Q: The target is the lipoprotein NlpI from Gammaproteobacteria, possibly just one domain: MIFSQALAIRPDMPEVFNYLGIYLTQAGNFDAAYEAFDSVLELDPTYNYAHLNRGIALYYGGRAKLAAR

The starting binder is an antibody Fv: VH: QVQLVQSGAEVKKPGSSVKVSCKASGGSSTFRAFPISWVRQAPGQGLEWMGGIILLVDATNYAQKFQGRVTITADESTSTAYMELSSLRSEDTAVYYCARHRLSGDDHVWGQGTTVTVSS VL: DIQMTQSPSSVSTSVGDRVTITCRASQDTFYRLAWYQQKPGKAPKLLIYDATNLASGVPSRFSGSGSGTDFTLTISTLQPEDFATYYCQQRLQYPLTFGGGTKVDIK

Predicted complex (target, then binder):
């Protein structure tokens, strides 16, 4: 996967997952963004904005699913 | 400390294409990790986001208005991003900026701008 | 697309005045909003990121507030170098749209 290049260099850095999650949010891929922010929180449960960012992905992911009905 | 230096002003005819370069200096190891965005500003008008590229995740994104006419690329070996706009019209006359930024945070750097004039 | 409505479009004011500029988003952008300053013939300069955070080297008279859909940039005591045009930008979703701008001019 595209992200795998960064993981091959720094697999234990929450910063990499955070960047991916923000990009996926911007691109509207909210389910994948949620997963990326989960990875941030697994590595650092206190990472700044990570809980909020995951919540944003969930919020917009829910709205997208409702709109598709 | 990072600087973005853009290519020089261009005068183009309607129907032609322009390719603007944006070279980053002073941070070579981070070039692929930072998004490069392209923003334009027509005379007397506001800022308009055109699109961007992130080499780290092999992603490009374009505003719908420019989809099909704009191509954003980058060359990591020279730390240079490019924006090419085709099928030029007079309303494409503008200053074109590149900007490098983190996806989050205050690490924002703008190029000096490139004036593109489209006239007969 | 998220539309950003910025007001006022212009303000005539004096050195020392307090200036307030607002930006409204068509949908929730949470904290993902930036403010920029632009002087004629120059590239924009980041003032505020993530709605409230002051960028490096920006004077403390600038502040950002708000979240969600309503955001405010405040200049507490206007200085001569602050006459410029100001833009907000949402950074939640592509396209990363700007507000229409607010020109701050000398009275």
């Amino acid at each position: 996967m595209i992200f795998s290049q960064a993981l091959a260099i720094r697999p234990d850095m929450p910063e990499v997952f955070n960047y991916l999650g923000i990009y996926l949010t911007q691109a509207g891929n909210f389910d994948a963004a949620y997963e990326a922010f989960d990875s941030v929180l697994e590595l650092d449960p206190t990472y700044n904005y990570a809980h909020l960012n995951r919540g944003i992905a969930l919020y917009y992911g829910g709205r997208a699913k409702l709109a598709a009905r | 400390q990072v600087q973005l230096v853009q290519s020089g002003a261009e005068v183009k005819k309607p129907g032609s294409s322009v390719k603007v370069s944006c070279k980053a200096s002073g941070g070579s190891s981070t070039f692929r990790a930072f998004p490069i965005s392209w923003v334009r500003q027509a005379p007397g008008q506001g800022l308009e986001w055109m699109g961007g590229i992130i080499l780290l995740v092999d992603a490009t994104n374009y505003a719908q208005k420019f989809q099909g006419r704009v191509t954003i690329t980058a060359d990591e070996s020279t730390s240079t991003a490019y924006m090419e706009l085709s099928s030029l019209r007079s309303e494409d006359t503008a200053v074109y900026y590149c900007a490098r930024h983190r996806l989050s945070g205050d690490d924002h750097v703008w190029g000096q701008g490139t004036t593109v004039t489209v006239s007969s | 697309d998220i539309q950003m409505t910025q007001s006022p479009s212009s303000v005539s004011t004096s050195v020392g005045d307090r200036v307030t500029i607002t930006c409204r988003a068509s949908q929730d952008t949470f904290y993902r909003l930036a403010w920029y300053q632009q002087k004629p013939g120059k590239a924009p300069k980041l003032l505020i990121y993530d709605a409230t955070n002051l960028a490096s080297g920006v004077p403390s008279r600038f502040s950002g507030s708000g979240s969600g859909t309503d955001f405010t940039l405040t200049i507490s005591t206007l200085q001569p170098e602050d006459f410029a045009t100001y833009y907000c930008q949402q950074r939640l979703q592509y396209p990363l749209t700007f507000g229409g701008g607010t020109k701050v001019d000398i009275k």

What is the site like?

A: It is mostly helical, with Tyr19, Tyr23, Gln26, Ile56 and Tyr60 on helices and Tyr49 in a loop. Target residues have no prefix; H: and L: mark the binder's heavy and light chains, each numbered sequentially. All structures and outcomes here are computed predictions, and real binding may differ.

Q: L:Tyr94 packs on Tyr23, Gln26 and Ala27 and hydrogen-bonds to Gln26, which L:Leu96 grazes. Can you help me understand how L:Y94G with L:L96R affects recognition?

A: Predicted recognition suffers greatly, and no reliable pose emerges. Glycine removes the ring and loosens the backbone, while arginine adds charge nearby; either could be responsible.

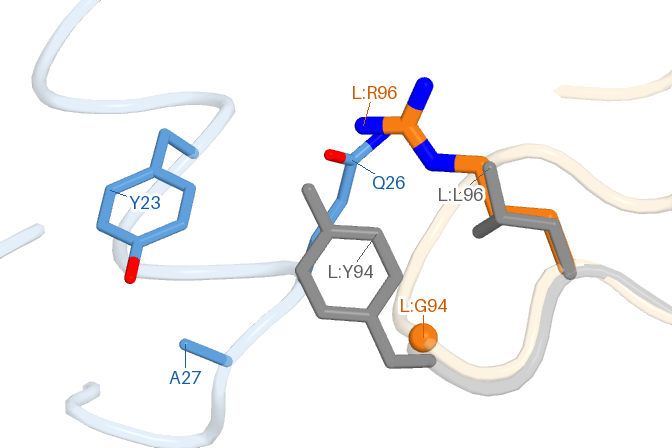
L:Y94G and L:L96R overlaid on the parent's pose by Tyr23, Gln26 and Ala27, with old side chains gray, new ones orange and target residues blue. The close-ups each come from a single predicted structure, whose polar contacts are dashed; some don't hold up in repeat predictions, and the text doesn't count them.

Q: What's the binding outcome of L:Y94S, at that same position, with L:D50N, where aspartate brushes Tyr49?

A: A predicted reduction, with no dependable pose. Both candidates lose the ring at L:94, suggesting its packing matters.

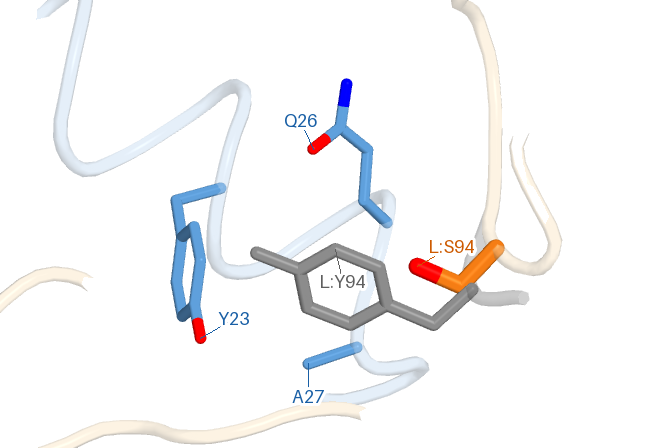
L:Y94S beside Tyr23, Gln26 and Ala27.

Q: If L:Y94H and L:L96F were made at the positions by Gln26, would the binder be stronger or weaker?

A: Neither; it is predicted to be comparable. Both rings pack on Gln26, and histidine keeps the backbone hydrogen bond, perhaps offsetting lost contact with Tyr23 and Ala27. The parent sequence stays.

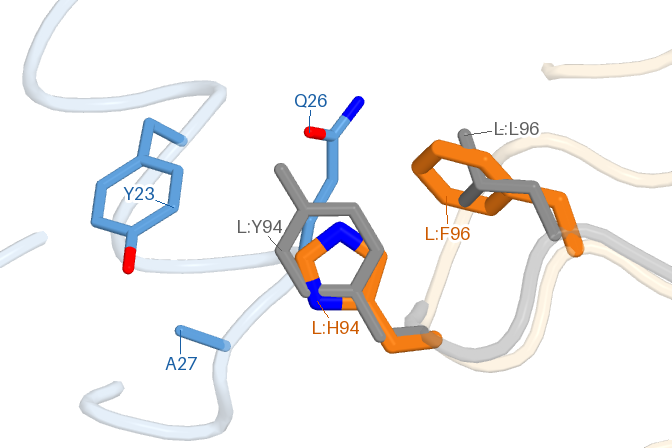
L:Y94H and L:L96F beside Tyr23, Gln26 and Ala27.

Q: H:Arg102 hydrogen-bonds to Tyr19. L:Tyr31 packs on Tyr49, Leu52 and Ile56 and hydrogen-bonds to Asn53, while L:Asp50 skims Tyr49. Do H:R102Y, L:Y31R and L:D50L strengthen binding?

A: No, predicted binding gets much weaker, without a credible pose. Arginine may suit the largely hydrophobic patch under L:31 poorly, but the edits cannot be separated.

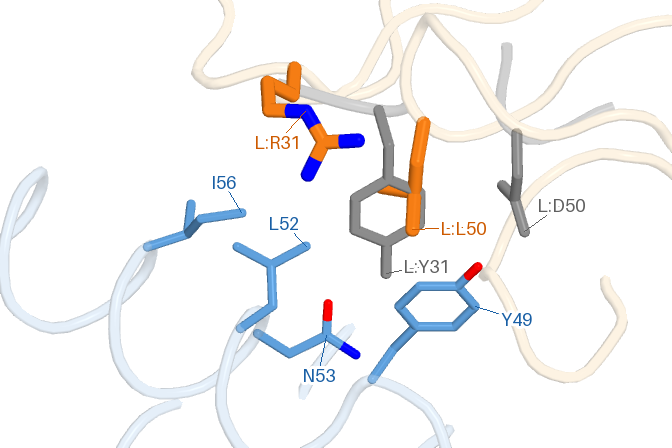
L:Y31R and L:D50L beside Tyr49, Leu52, Asn53 and Ile56.

Q: H:Leu103 rests on Tyr19, Ile22 and Tyr23, and the L:Asp28 backbone hydrogen-bonds to Tyr60. How do H:L103F and L:D28S affect recognition?

A: Predicted recognition improves, and this becomes the parent sequence. Both positions keep their partners. Phenylalanine may fit the tyrosines better, or removing aspartate's charge may help.

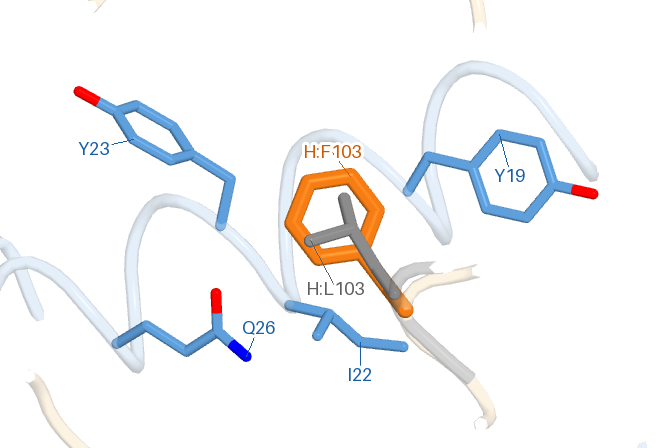
H:L103F beside Tyr19, Ile22, Tyr23 and Gln26.

Q: H:Arg102 packs on and hydrogen-bonds to Tyr19; L:Arg32 grazes Ile22 and Gln26. What comes of H:R102G with L:R32P?

A: A reduction in predicted binding. The pose shifts, and neither new residue holds a contact. Losing the grip on Tyr19 may matter, and both glycine and proline can reshape loops.

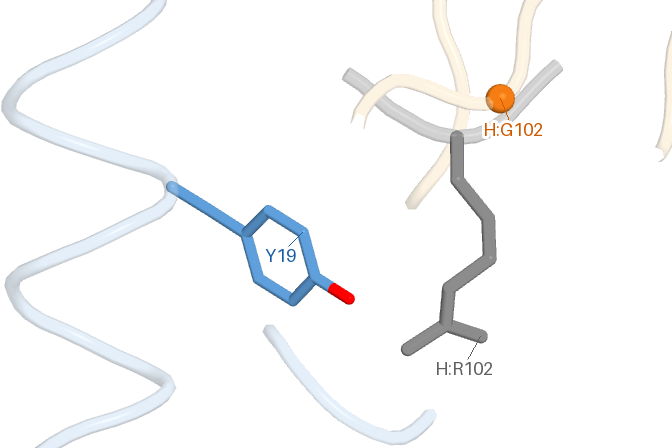
H:R102G beside Tyr19.

Q: H:Phe103 covers Tyr19, Ile22 and Tyr23, and L:Tyr31 lies on the patch around Leu52. Would H:F103A with L:Y31R be stronger or weaker?

A: Far weaker in the prediction, with no trustworthy pose. L:Y31R appears in another large loss, making it a suspect, though alanine also gives up packing.

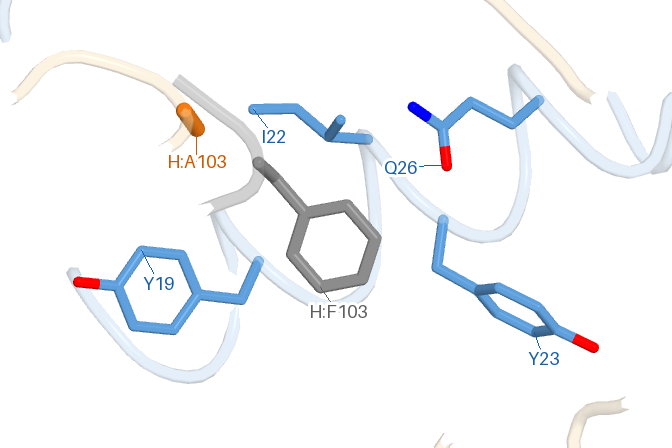
H:F103A overlaid on the parent's pose by Tyr19, Ile22, Tyr23 and Gln26.

Q: H:Arg32 has no stable contact, and the L:Arg91 backbone hydrogen-bonds to Gln26. Do H:R32K and L:R91W strengthen binding?

A: No, expected binding falls sharply, and the pose is uncertain. The lysine swap is conservative, so bulky tryptophan may be disturbing the loop that holds Gln26.

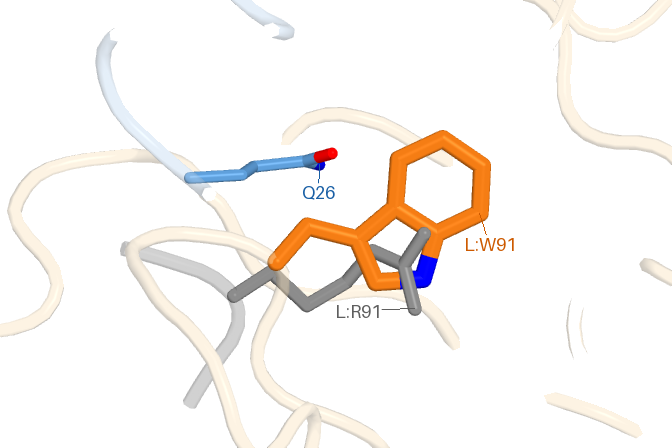
L:R91W beside Gln26.

Q: H:Leu56 makes no lasting contact, while L:Tyr31 bonds to Asn53 and packs around it. What do H:L56R and L:Y31V do to recognition?

A: Predicted recognition suffers badly, leaving no reliable pose. Valine lacks tyrosine's reach and hydroxyl, a plausible cause, although the added arginine could contribute.

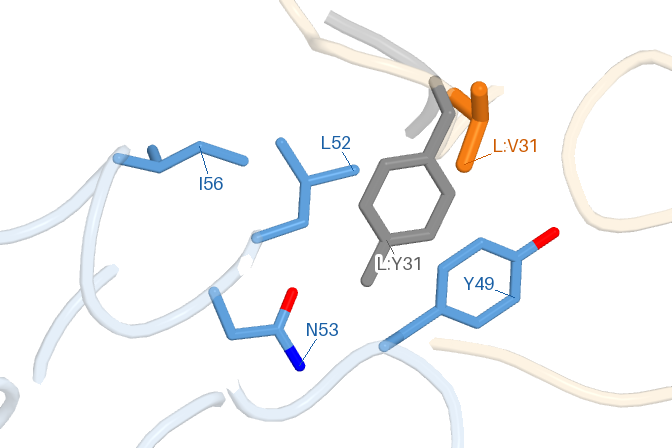
L:Y31V overlaid on the parent's pose by Tyr49, Leu52, Asn53 and Ile56.

Q: L:Phe30 packs on Ile56, Tyr59 and Tyr60, and L:Leu92 on Tyr60. What's the outcome of L:F30Q with L:L92V?

A: A large predicted reduction, with no convincing pose. Polar glutamine and shorter valine probably cover this hydrophobic surface less well.

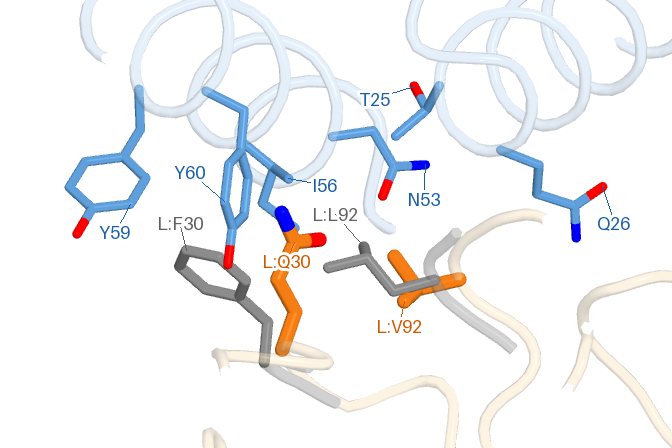
L:F30Q and L:L92V overlaid on the parent's pose near Ile56, Tyr59 and Tyr60.

Q: Suppose L:F30L and L:L92F swap those residues beside Tyr60, with H:L56E at the noncontacting leucine. Stronger or weaker?

A: Much weaker, the prediction says, again without a settled pose. The swap preserves hydrophobicity, so shape may matter, but the new glutamate clouds that reading.

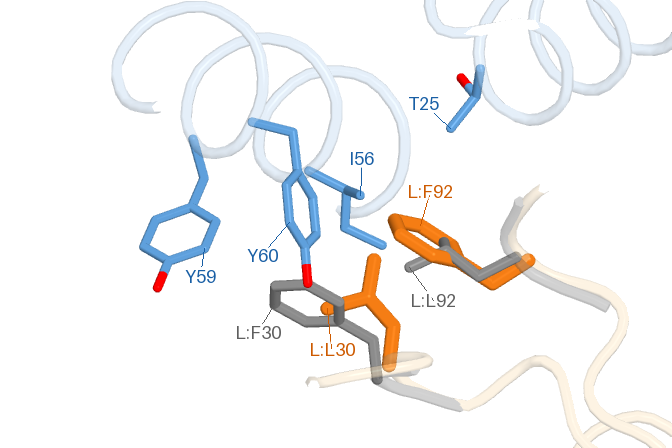
L:F30L and L:L92F overlaid on the parent's pose near Ile56, Tyr59 and Tyr60.

Q: H:Phe103 sits on Tyr19, Ile22 and Tyr23, and L:Arg91 bonds to Gln26 through its backbone. Do H:F103L and L:R91S strengthen binding?

A: No, modelled binding gets far weaker, with no dependable pose. Leucine was accommodated in the starting binder, so suspicion leans toward serine, which may support its loop poorly.

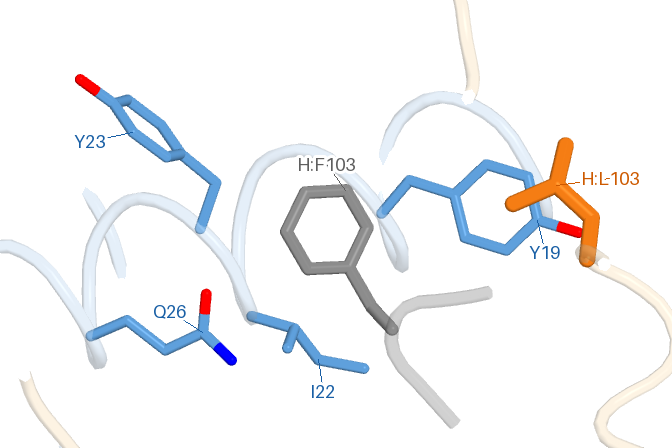
H:F103L overlaid on the parent's pose by Tyr19, Ile22, Tyr23 and Gln26.

Q: H:Arg32 lacks a steady partner, and L:Leu96 now packs on Gln26. How does recognition respond to H:R32L with L:L96T?

A: It is predicted to suffer greatly, and no clear pose forms. Threonine may weaken packing on Gln26, but the contacts hardly explain so large a loss.

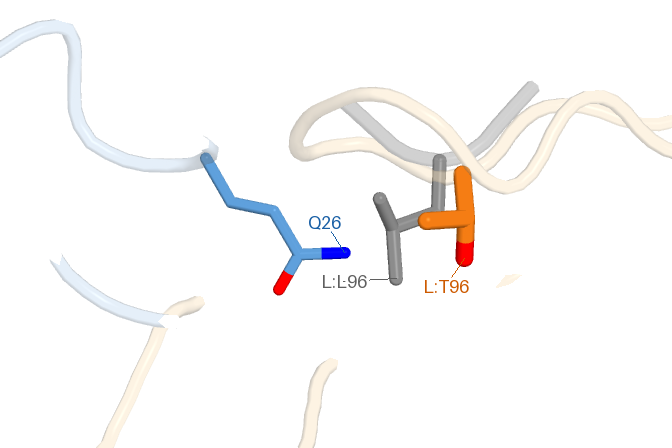
L:L96T beside Gln26.

Q: H:Phe103 packs on Tyr19, Ile22 and Tyr23, L:Arg91 bonds to Gln26, and L:Tyr94 spans Tyr23, Gln26 and Ala27. What's the outcome of H:F103T, L:R91Q and L:Y94H?

A: A predicted improvement, giving a new parent sequence. Glutamine and histidine keep the backbone bonds to Gln26, and histidine retains the packing, but threonine only grazes Tyr19.

The pose shifts: H:Arg32 reaches Ile9, H:Phe34 meets Tyr19 and H:Leu56 meets Gln5. Meanwhile L:Ser28 loses Tyr60, L:Phe30 loses Tyr59 and L:Tyr31 loses Ile56. The gain may come from this reseating, and no single edit can be credited.

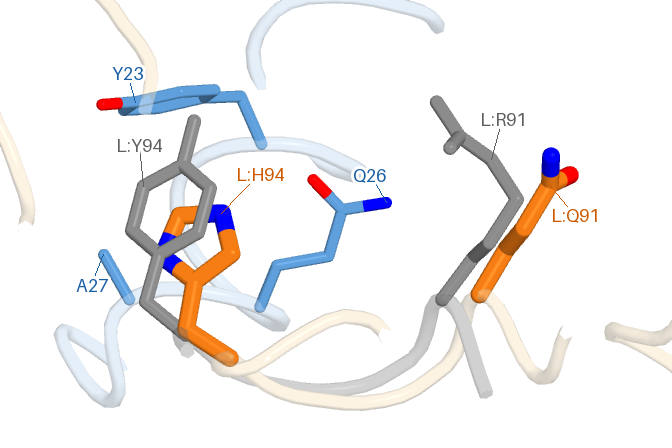
L:Y94H and L:R91Q beside Tyr23, Gln26 and Ala27.

Q: H:Ser104 brushes Glu15, and L:Gln93 brushes Gln26. Would H:S104M with L:Q93M be stronger or weaker?

A: Stronger, as predicted, and both edits enter the parent sequence. H:Met104 packs on Glu15, and L:Met93 on the target's Phe30 and Tyr60, although H:His101 loses Tyr19. Long, flexible methionines plausibly turn glancing contacts into useful packing.

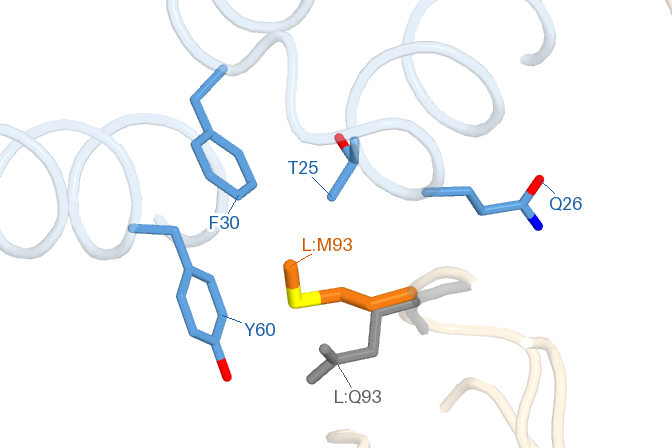
L:Q93M beside the target's Thr25, Gln26, Phe30 and Tyr60.

Q: L:Met93 lies on those aromatic rings, and L:His94 on Tyr23, Gln26 and Ala27. Do L:M93I and L:H94Y strengthen binding?

A: No, predicted binding stays about the same, and the parent sequence stands. Isoleucine only skims Thr25, Gln26 and Tyr60, while tyrosine keeps just Gln26, including the backbone bond. In a shifted pose, H:Ala59 and H:Asn61 lose Tyr23 and L:Leu96 loses Gln26. New packing may compensate: H:Leu56 on Phe3 and Leu20, and H:Val57 on Leu24.

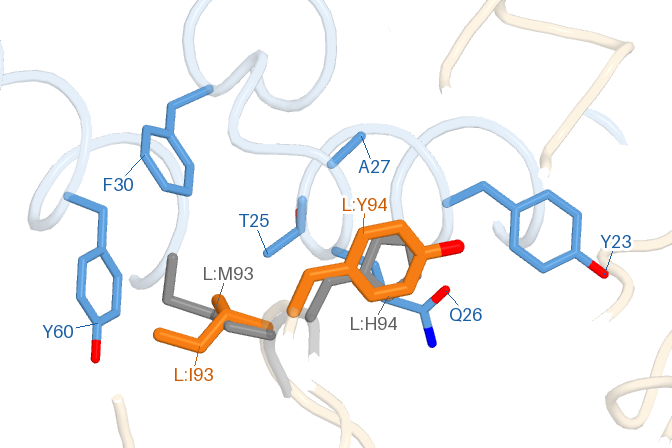
L:M93I and L:H94Y near the target's Tyr23, Gln26, Phe30 and Tyr60.

Q: L:Tyr31 packs on Tyr49, Leu52 and Asn53, hydrogen-bonding to the last, and L:Leu92 touches Tyr60. How do L:Y31L and L:L92P affect recognition?

A: Predicted recognition suffers severely. Proline still packs on Tyr60, but L:Leu31 holds no contact, pointing to the missing tyrosine. New backbone bonds from H:Gly52 to Tyr23 and L:Ser28 to Tyr60, plus H:Asn61 packing on Ala27, do not make up for it.

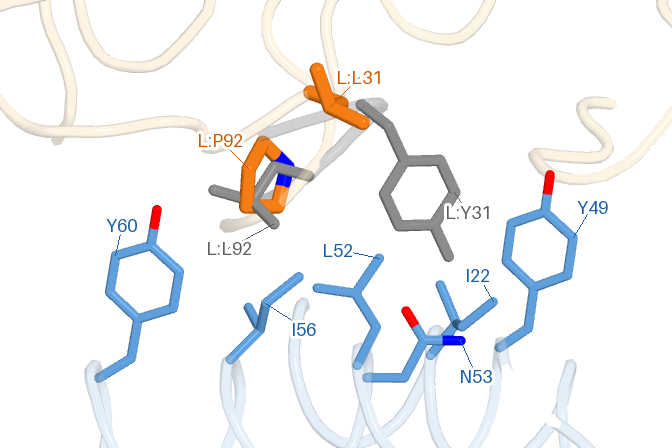
L:Y31L and L:L92P near Tyr49, Leu52, Asn53 and Tyr60.

Q: H:Gly105 grazes Tyr19, and L:Met93 packs on the target's Phe30 and Tyr60. What's the outcome of H:G105K with L:M93E?

A: A steep predicted reduction, with no credible pose. Glutamate puts charge against aromatic rings, and lysine may crowd the heavy-chain loop.

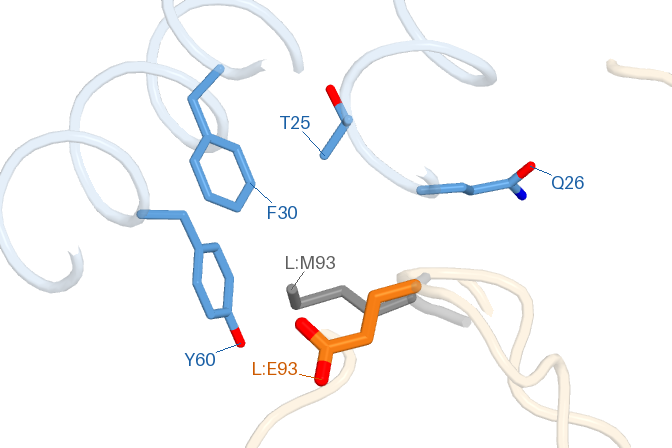
L:M93E beside the target's Thr25, Gln26, Phe30 and Tyr60.

Q: Which design is best overall?

A: The one carrying H:L103T, H:S104M, L:D28S, L:R91Q, L:Q93M and L:Y94H relative to the start. It is predicted to bind far better, with moderate confidence in its interface.

Its sequence is: VH: QVQLVQSGAEVKKPGSSVKVSCKASGGSSTFRAFPISWVRQAPGQGLEWMGGIILLVDATNYAQKFQGRVTITADESTSTAYMELSSLRSEDTAVYYCARHRTMGDDHVWGQGTTVTVSS VL: DIQMTQSPSSVSTSVGDRVTITCRASQSTFYRLAWYQQKPGKAPKLLIYDATNLASGVPSRFSGSGSGTDFTLTISTLQPEDFATYYCQQQLMHPLTFGGGTKVDIK

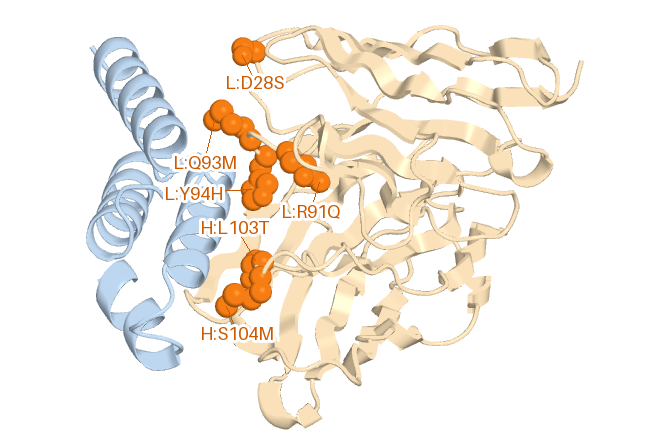
The final complex, with the target pale blue, the binder pale orange and side chains that differ from the start as orange spheres.

Q: What does this target want from a binder?

A: The predictions favor backbone hydrogen bonds to Gln26 from L:91 and L:94, with histidine or tyrosine at L:94 and leucine or phenylalanine at L:96. They favor tyrosine at L:31, covering Tyr49 and Leu52 while bonding to Asn53, and hydrophobic L:Phe30, L:Leu92 and L:Met93 around Tyr60.

On the heavy chain, H:Pro35, H:Ile54 and H:Ala59 pack on Tyr23, H:Asn61 hydrogen-bonds to it, and H:Met104 reaches Glu15. H:103, beside Tyr19, need not be large, since threonine serves in the shifted pose.

Edits always came in combination, so the warnings are inferences: avoid replacing L:Tyr31 or L:Phe30, shrinking L:94 to glycine or serine, putting tryptophan or serine at L:91, or placing charge at L:93 or L:96.